Researcher: The binder is a nanobody, and it covers a helix, a neighbouring strand and nearby loops on a bacterial endonuclease domain-containing protein.

Target: MTGAEKVLWRRLRGNQVGGLHFRRQQIIQGFIVDFYCDSAALAIEVDGDIHLSTQEYDRDRDRSIEGLGIRVLRFSNEQVQRDIEAVLISITTAAIDAPP

Starting nanobody: EVQLQESGGGLVQAGGSLRLSCAASGSTISNNDMGWYRQAPGKQREVVAVISSRGGSAYVDSVKGRFTISRDNAKNTVYLQMNSLKPEDTAVYYCNVIAGRYAGDFEWGKGTLVTVSS

The predicted pose of the binder on its target:
């Protein structure tokens, strides 16, 4: 796990955020997502790096995961490290949002 | 290049109201979760409100019931309605992307100053 992933996990583990249960490194449709909450159908990715080949893979991957009704929520390393409270509020808001 | 422009700040008496605007240019923000933040003198910048790309919203306890975040995707703009203002709300207010495509790519704007006098 990256430093940012460790920071976020420290806040998510043990159902600390809205009672939501997150698992790390969850496999969904053959892809590994950083964190996953089954009850909210919410997958979380921490990484803002975008390269051309990485973007195409990420789009196909996200499309596959979203096809199961799972929302993919993506944060940058900076946002997690510098504004963790905003990240946590965004996560709890997404957990109660209407599905697509 | 994506840019964020905050506006609507000013001097207001306690109990008054202000409406802040955050206009984005250079890219559409409709698929992003957006936040309003504030930074009081000598303090760290803190989030006060979040609006998801799907319309859900959330607030920190200190502003809950007084502030309302909203968005108008057709205008590529996010708003913060601030009611029942207190001197403790005095700060420079900023908007930024919290989550979604291009998270981390937006530079902070200059912000808009809100001064609440007693």

How do they meet?

Modeller: All structures and changes in binding here are predictions, not measurements, and numbering is sequential along each chain. The nanobody's Asp33, in CDR1, forms a salt bridge with target Arg71. Its CDR2 lies along the helix and reaches Asp97 just beyond, its CDR3 meets the strand at Arg74 and Phe75, and its framework covers Ala86. Each design is compared with the template, the best sequence so far.

Researcher: What does S52L/A58V, in CDR2, do?

Modeller: It is predicted to bind much worse, with no reliable placement on the target. Leucine cannot make Ser52's hydrogen bond to target Asp97, and valine adds bulk where Ala58 grazes the helix. Either could contribute.

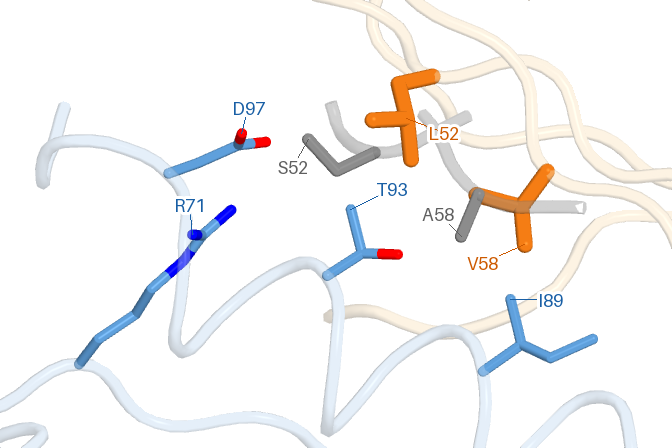
S52L/A58V near target Ile89, Thr93 and Asp97, with old side chains gray, new ones orange and target residues blue. Each close-up shows one of several predicted models, with close polar atoms joined by dashes; only those that persist from model to model count as bonds in the text.

Researcher: And D33G/R54T/G56Y/I98V, across all three loops?

Modeller: Predicted binding is greatly reduced, and the pose is uncertain. The mutations remove Asp33's salt bridge, shorten Arg54 beside target Arg71 and Pro100, and trim Ile98, which rests on target Phe75 and Ala86. Tyr56 adds a ring close to the helix. Their effects can't be separated.

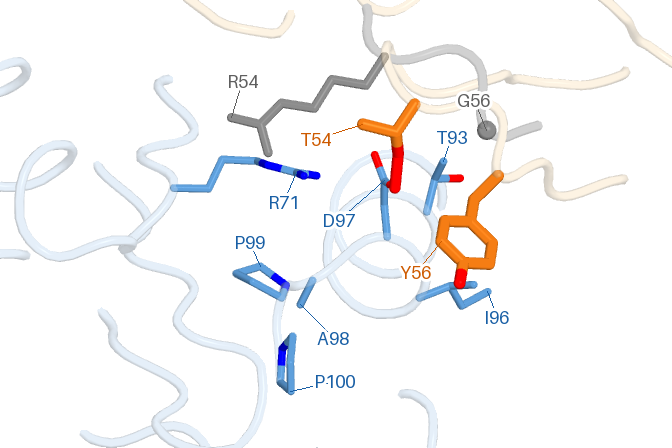
R54T and G56Y with target Arg71, Thr93 and Asp97.

Researcher: What about V50P/R54L in CDR2?

Modeller: This is predicted to bind far more weakly, without a dependable pose. Leucine removes Arg54's like-charge pairing with target Arg71, but also its hydrogen bond to the Ala98 backbone. Proline may distort the nanobody strand that holds Val50 against target Ile89 and Ser90.

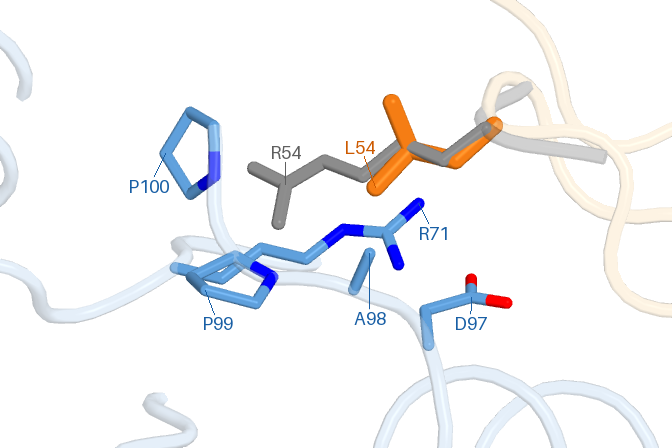
R54L laid onto the template's pose, near target Arg71, Asp97 and Pro100.

Researcher: How does S52L/R54F/S57H/A103G fare?

Modeller: It is predicted to bind worse. Leu52 trades the Asp97 hydrogen bond for packing on the target helix, and Phe54 keeps only the contact with Arg71. His57 and Gly103 just brush the target. CDR3 gains a salt bridge from Arg101 to target Glu66, but that apparently doesn't make up for the lost hydrogen bonds.

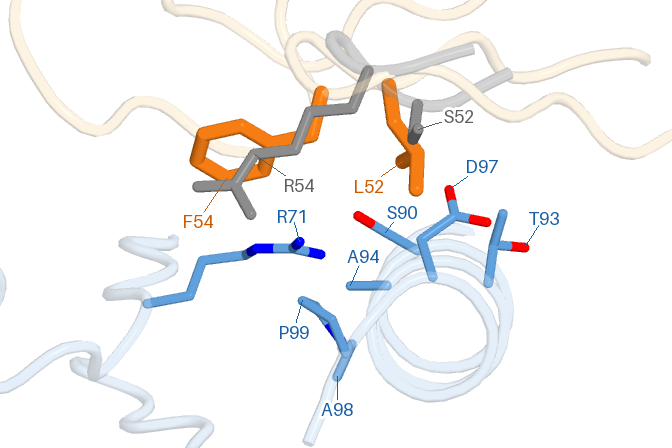
R54F and S52L with target Arg71, Thr93, Ala94 and Asp97.

Researcher: And S52Q/R101T, in CDR2 and CDR3?

Modeller: Predicted binding is reduced. Gln52 lies against target Thr93 without bonding to Asp97, so polarity alone doesn't seem to replace serine's short reach. Thr101 gives up a marginal contact, and the nanobody's Ile98 comes away from target Phe75.

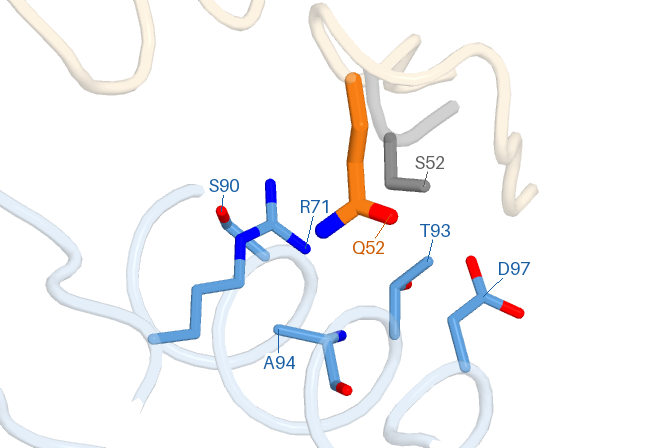
S52Q near target Ser90, Thr93 and Asp97.

Researcher: What happens with D33Y/S52G/R54G/G56S, in CDR1 and CDR2?

Modeller: It is predicted to bind much more tightly and becomes the template. Tyr33 gives up the salt bridge but lies across target Leu73, Ser90, Thr93 and Ala94, and hydrogen-bonds to Asp97. Gly52 loses serine's bond to Asp97, yet the nanobody backbone from Ser53 to Ser56 now bonds to that residue, as does the Ser56 side chain.

Researcher: Why might that suit this surface?

Modeller: Backbone NH groups pointing inward from a loop make a good cradle for a carboxylate. The glycines probably give room for that fit, and losing Arg54 removes a positive charge beside target Arg71. Tyrosine offers both a flat packing face and a hydroxyl. The credit belongs to the combination.

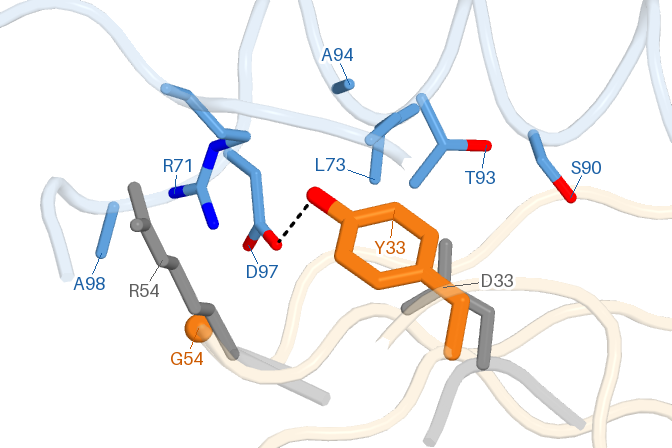
D33Y and R54G with target Arg71, Leu73, Thr93 and Asp97.

Researcher: What about G54H/G55S/I98Q/G104S, in CDR2 and CDR3?

Modeller: Predicted binding is sharply reduced, and no convincing pose emerges. Replacing Gly54 and Gly55 may strain the loop around target Asp97, while Gln98 puts a polar amide where isoleucine meets Phe75 and Ala86. Ser104 changes a position with little contact.

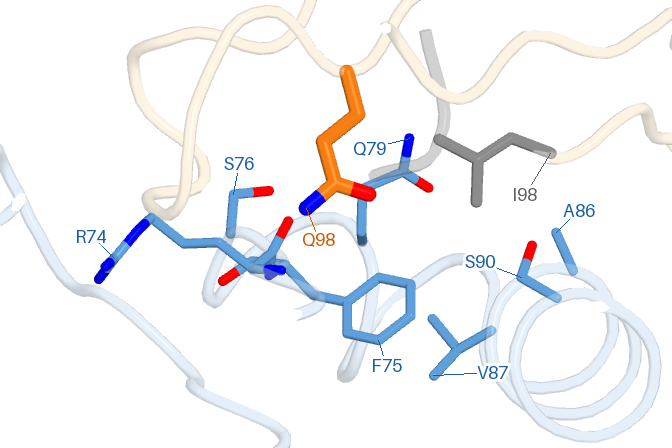
I98Q laid onto the template's pose, near target Phe75, Gln79 and Ala86.

Researcher: And Y33N/G55Y/R101Q?

Modeller: This is predicted to bind much worse, with no trustworthy pose. Asparagine can hydrogen-bond but is probably too small to span target Leu73 and the helix as Tyr33 does. Tyr55 also adds bulk to the loop around Asp97, whereas Arg101 has little contact to lose in this template.

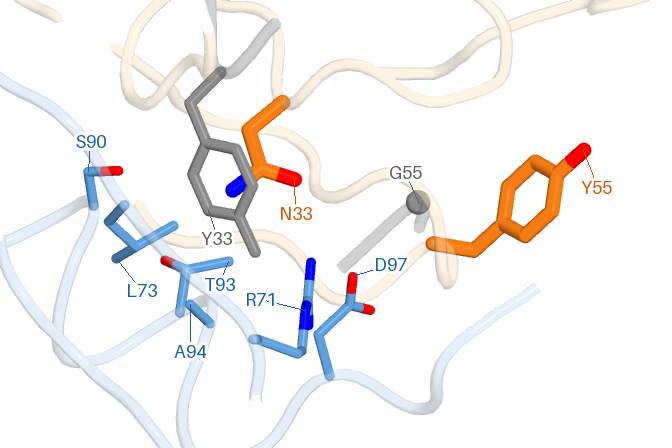
Y33N and G55Y with target Leu73, Thr93 and Asp97.

Researcher: How about S56A/S57T/I98P/A99L?

Modeller: It is predicted to bind far more weakly, and its placement is unresolved. Ala56 lacks the hydroxyl that bonds to target Asp97, while Thr57 alters a peripheral position. Pro98 may bend the base of CDR3, and Leu99 may crowd target Leu73 and Phe75, where alanine already fits.

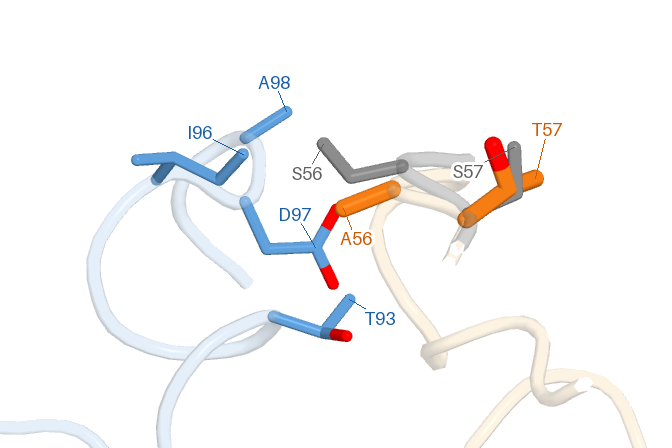
S56A and S57T laid onto the template's pose, near target Thr93, Ile96 and Asp97.

Researcher: What does G52L/S57D/G100I do?

Modeller: Predicted binding is greatly reduced, leaving no credible pose. Leu52 may compete with Tyr33 for room on the helix, and Asp57 adds negative charge not far from target Asp97. Branched Ile100 could disturb the backbone-to-backbone hydrogen bond between Gly100 and target Arg74.

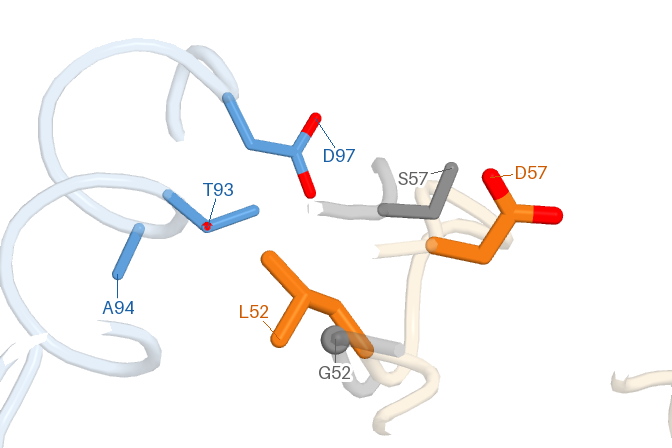
G52L and S57D near target Thr93, Ala94 and Asp97.

Researcher: And G54H/G55Y, at the tip of CDR2?

Modeller: It is predicted to bind worse. Both positions keep their backbone bonds to target Asp97, and His54 even adds packing against Ala98 and Pro99. However, the nanobody's Ser53 loses its hydrogen bond to Arg71, and Tyr33 leaves Ser90. The rings seem to be accommodated at their neighbours' expense.

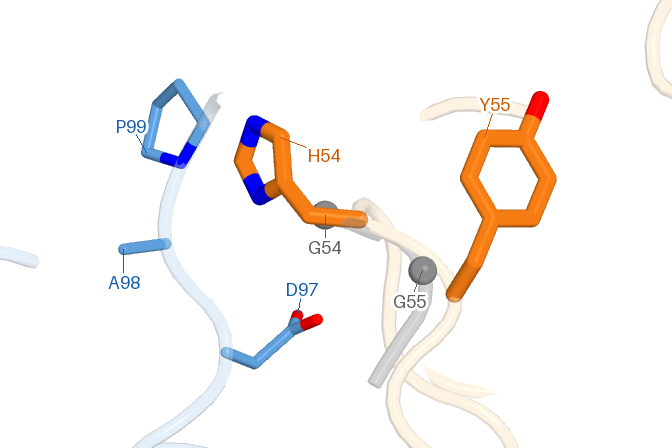
G54H and G55Y with target Asp97, Ala98 and Pro99.

Researcher: What about S57Q/A58H, further along that loop?

Modeller: This is predicted to bind more weakly. Gln57 loses serine's light touch on target Thr93. His58 presses on Ile89, which alanine only grazes, but the nanobody's Val47 and Val50 lose contact with Glu85 and Ser90 respectively. The ring may prop this edge away from the helix.

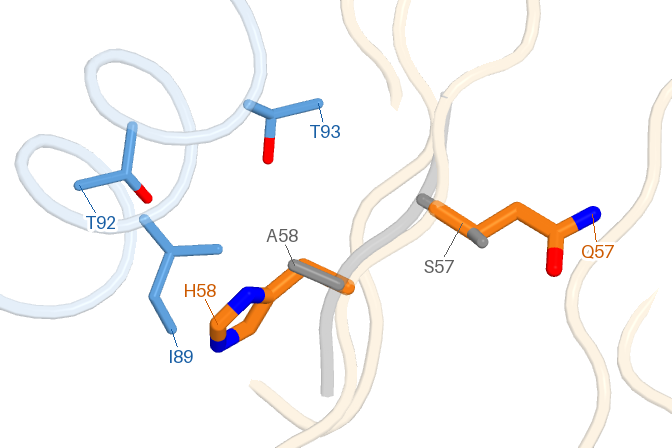
A58H and S57Q near target Ile89, Thr92 and Thr93.

Researcher: How does S56T/Y102K/D105M fare, in CDR2 and CDR3?

Modeller: Predicted binding is improved, so this becomes the template. Thr56 keeps serine's bonds to target Asp97 and adds packing on Thr93 and Ile96, plausibly through its extra methyl. Met105 reaches Gln79, where aspartate has no lasting contact, while Lys102 only skims the target. Tyr33 gains packing and a hydrogen bond with target Arg71, and Arg101 a backbone bond to Arg74, though some contact with Glu85 and Ser90 goes. No single mutation can be credited.

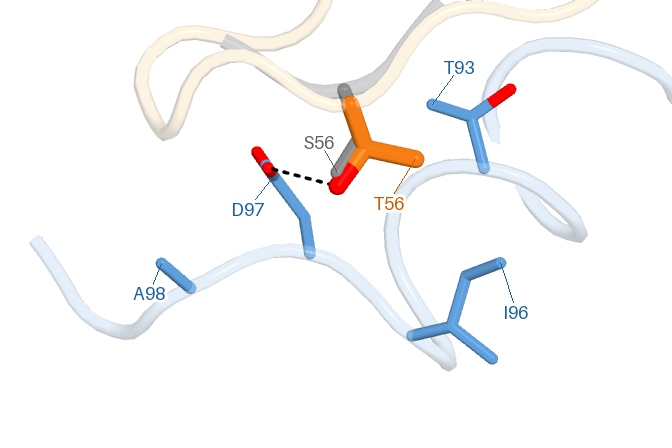
S56T with target Thr93, Ile96 and Asp97.

Researcher: And I98L/M105I, both in CDR3?

Modeller: It is predicted to bind better and takes over as the template. Leu98 keeps the contact with target Ala86 and a backbone bond to Gln79, and Ile105 lies on Gln79 as methionine does. The nanobody's Val50 gains contact with Thr93. A subtly better fit is possible, but the contacts hardly explain the gain.

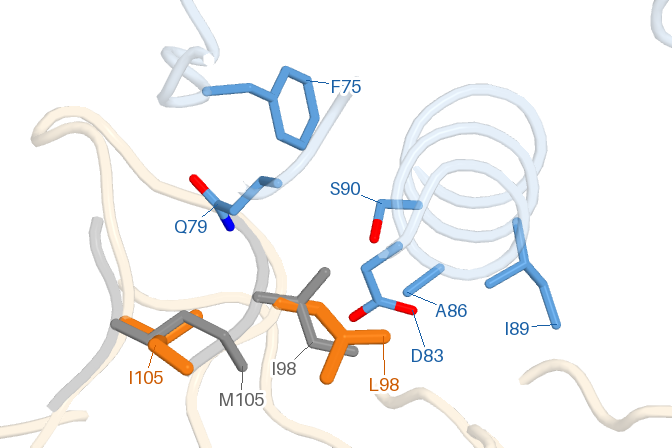
I98L and M105I near target Phe75, Gln79 and Ala86.

Researcher: What happens with Y33S/Y59M/R101Q?

Modeller: It is predicted to bind much worse. None of the new residues holds a stable contact. Ser33 loses the ring's packing and its bonds to target Arg71 and Asp97. Neutral Gln101 loses the salt bridge that Arg101 makes with Glu66 in this template, along with the backbone bond to Arg74. Those losses probably matter more than Tyr59's faint touch on target Ile89.

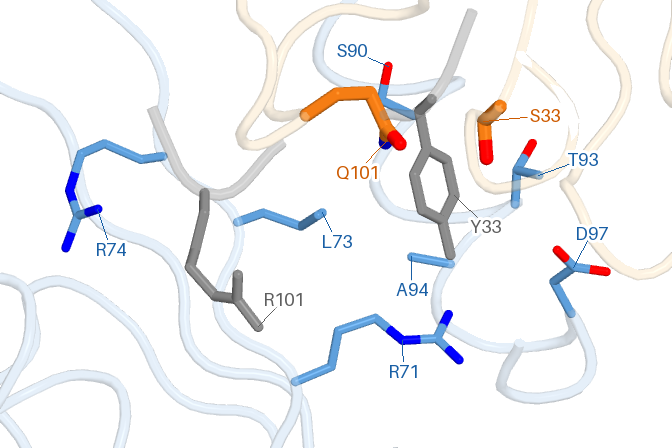
Y33S and R101Q with target Arg71, Leu73, Arg74 and Asp97.

Researcher: And Y33D/G52S/K102Y, which restores starting residues?

Modeller: Predicted binding is greatly reduced, with no reliable pose. Asp33 and Ser52 both contact the target in the starting design, but CDR2 now wraps target Asp97 differently. Aspartate removes the ring and may put like charge near Asp97, so the old residues needn't suit their new surroundings. Position 102 has little contact either way.

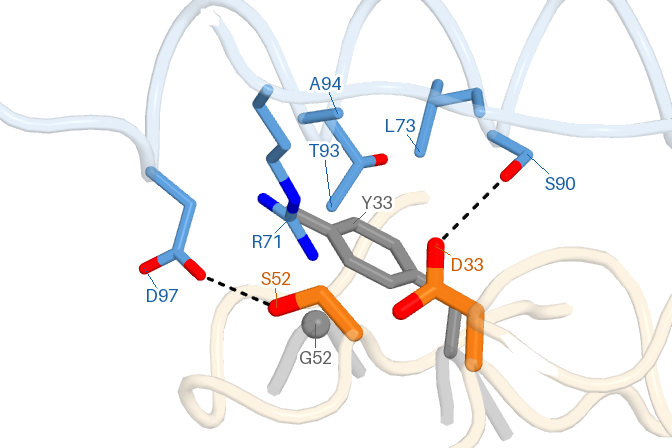
Y33D and G52S near target Arg71, Ser90 and Asp97.

Researcher: What about Y33A/L98I?

Modeller: This is predicted to bind far more weakly. Ala33 merely brushes target Ser90, and the nanobody loses bonds from Ser53 to Arg71 and from Tyr37 to Asp83. Ile98 keeps leucine's contacts and is present in earlier templates, so losing the tyrosine is the likelier cause.

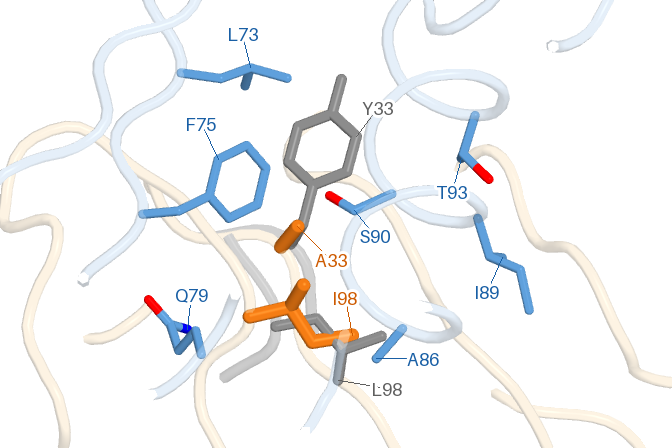
Y33A and L98I with target Leu73, Phe75, Ala86 and Ser90.

Researcher: And V50F/R101K/I105N?

Modeller: It is predicted to bind much worse, and the pose is uncertain. Phenylalanine may be too large where Val50 meets target Ile89 and Thr93. Lys101 keeps the charge but may not reproduce arginine's geometry with Glu66, and Asn105 replaces a nonpolar side chain lying on Gln79.

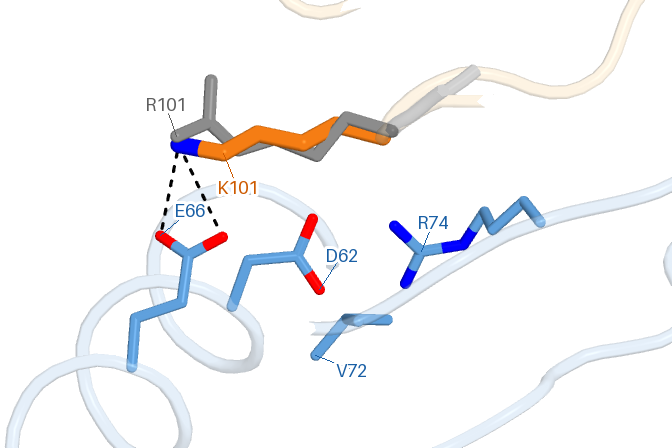
R101K near target Asp62, Glu66 and Arg74.

Researcher: Which design comes out best overall?

Modeller: The template formed by I98L/M105I. Relative to the start it carries D33Y/S52G/R54G/G56T/I98L/Y102K/D105I, and it is predicted to bind much more tightly, with a confidently modelled interface.

Final nanobody: EVQLQESGGGLVQAGGSLRLSCAASGSTISNNYMGWYRQAPGKQREVVAVIGSGGTSAYVDSVKGRFTISRDNAKNTVYLQMNSLKPEDTAVYYCNVLAGRKAGIFEWGKGTLVTVSS

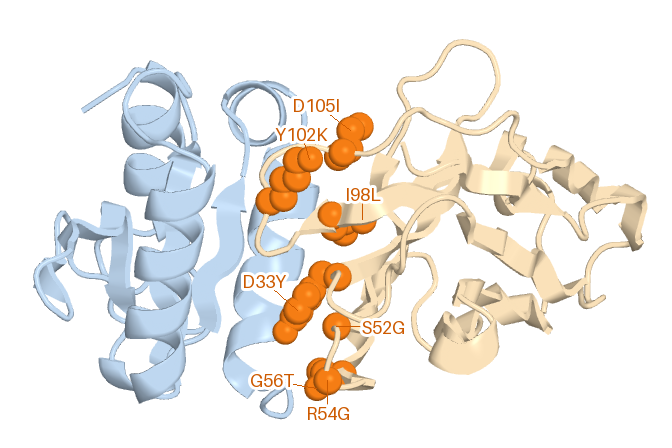
The final complex, with the target pale blue, the nanobody pale orange and side chains that differ from the start as orange spheres.

Researcher: So what does this target want from a binder?

Modeller: The predictions favor surrounding target Asp97 with a compact loop: glycines at nanobody positions 52, 54 and 55, Ser53 bonding to Arg71, and Thr56 offering both a hydroxyl and a methyl. Beside it they favor tyrosine at 33, spanning Leu73 and the helix while hydrogen-bonding to Arg71 and Asp97.

Along the helix, they favor modest nonpolar side chains at 47, 50, 58 and 98 against target Ala86, Ile89 and Thr93, with the framework's Tyr37 bonding to Asp83. In CDR3, small Ala99 and Gly100 fit against the target strand, Arg101 pairs with Glu66, and a nonpolar residue at 105 covers Gln79.

They disfavor shrinking Tyr33, adding bulk to CDR2 and placing proline at 50 or 98. Since the mutations come in groups, these preferences are inferences, with the most consistent support for keeping Tyr33 and a compact loop around target Asp97.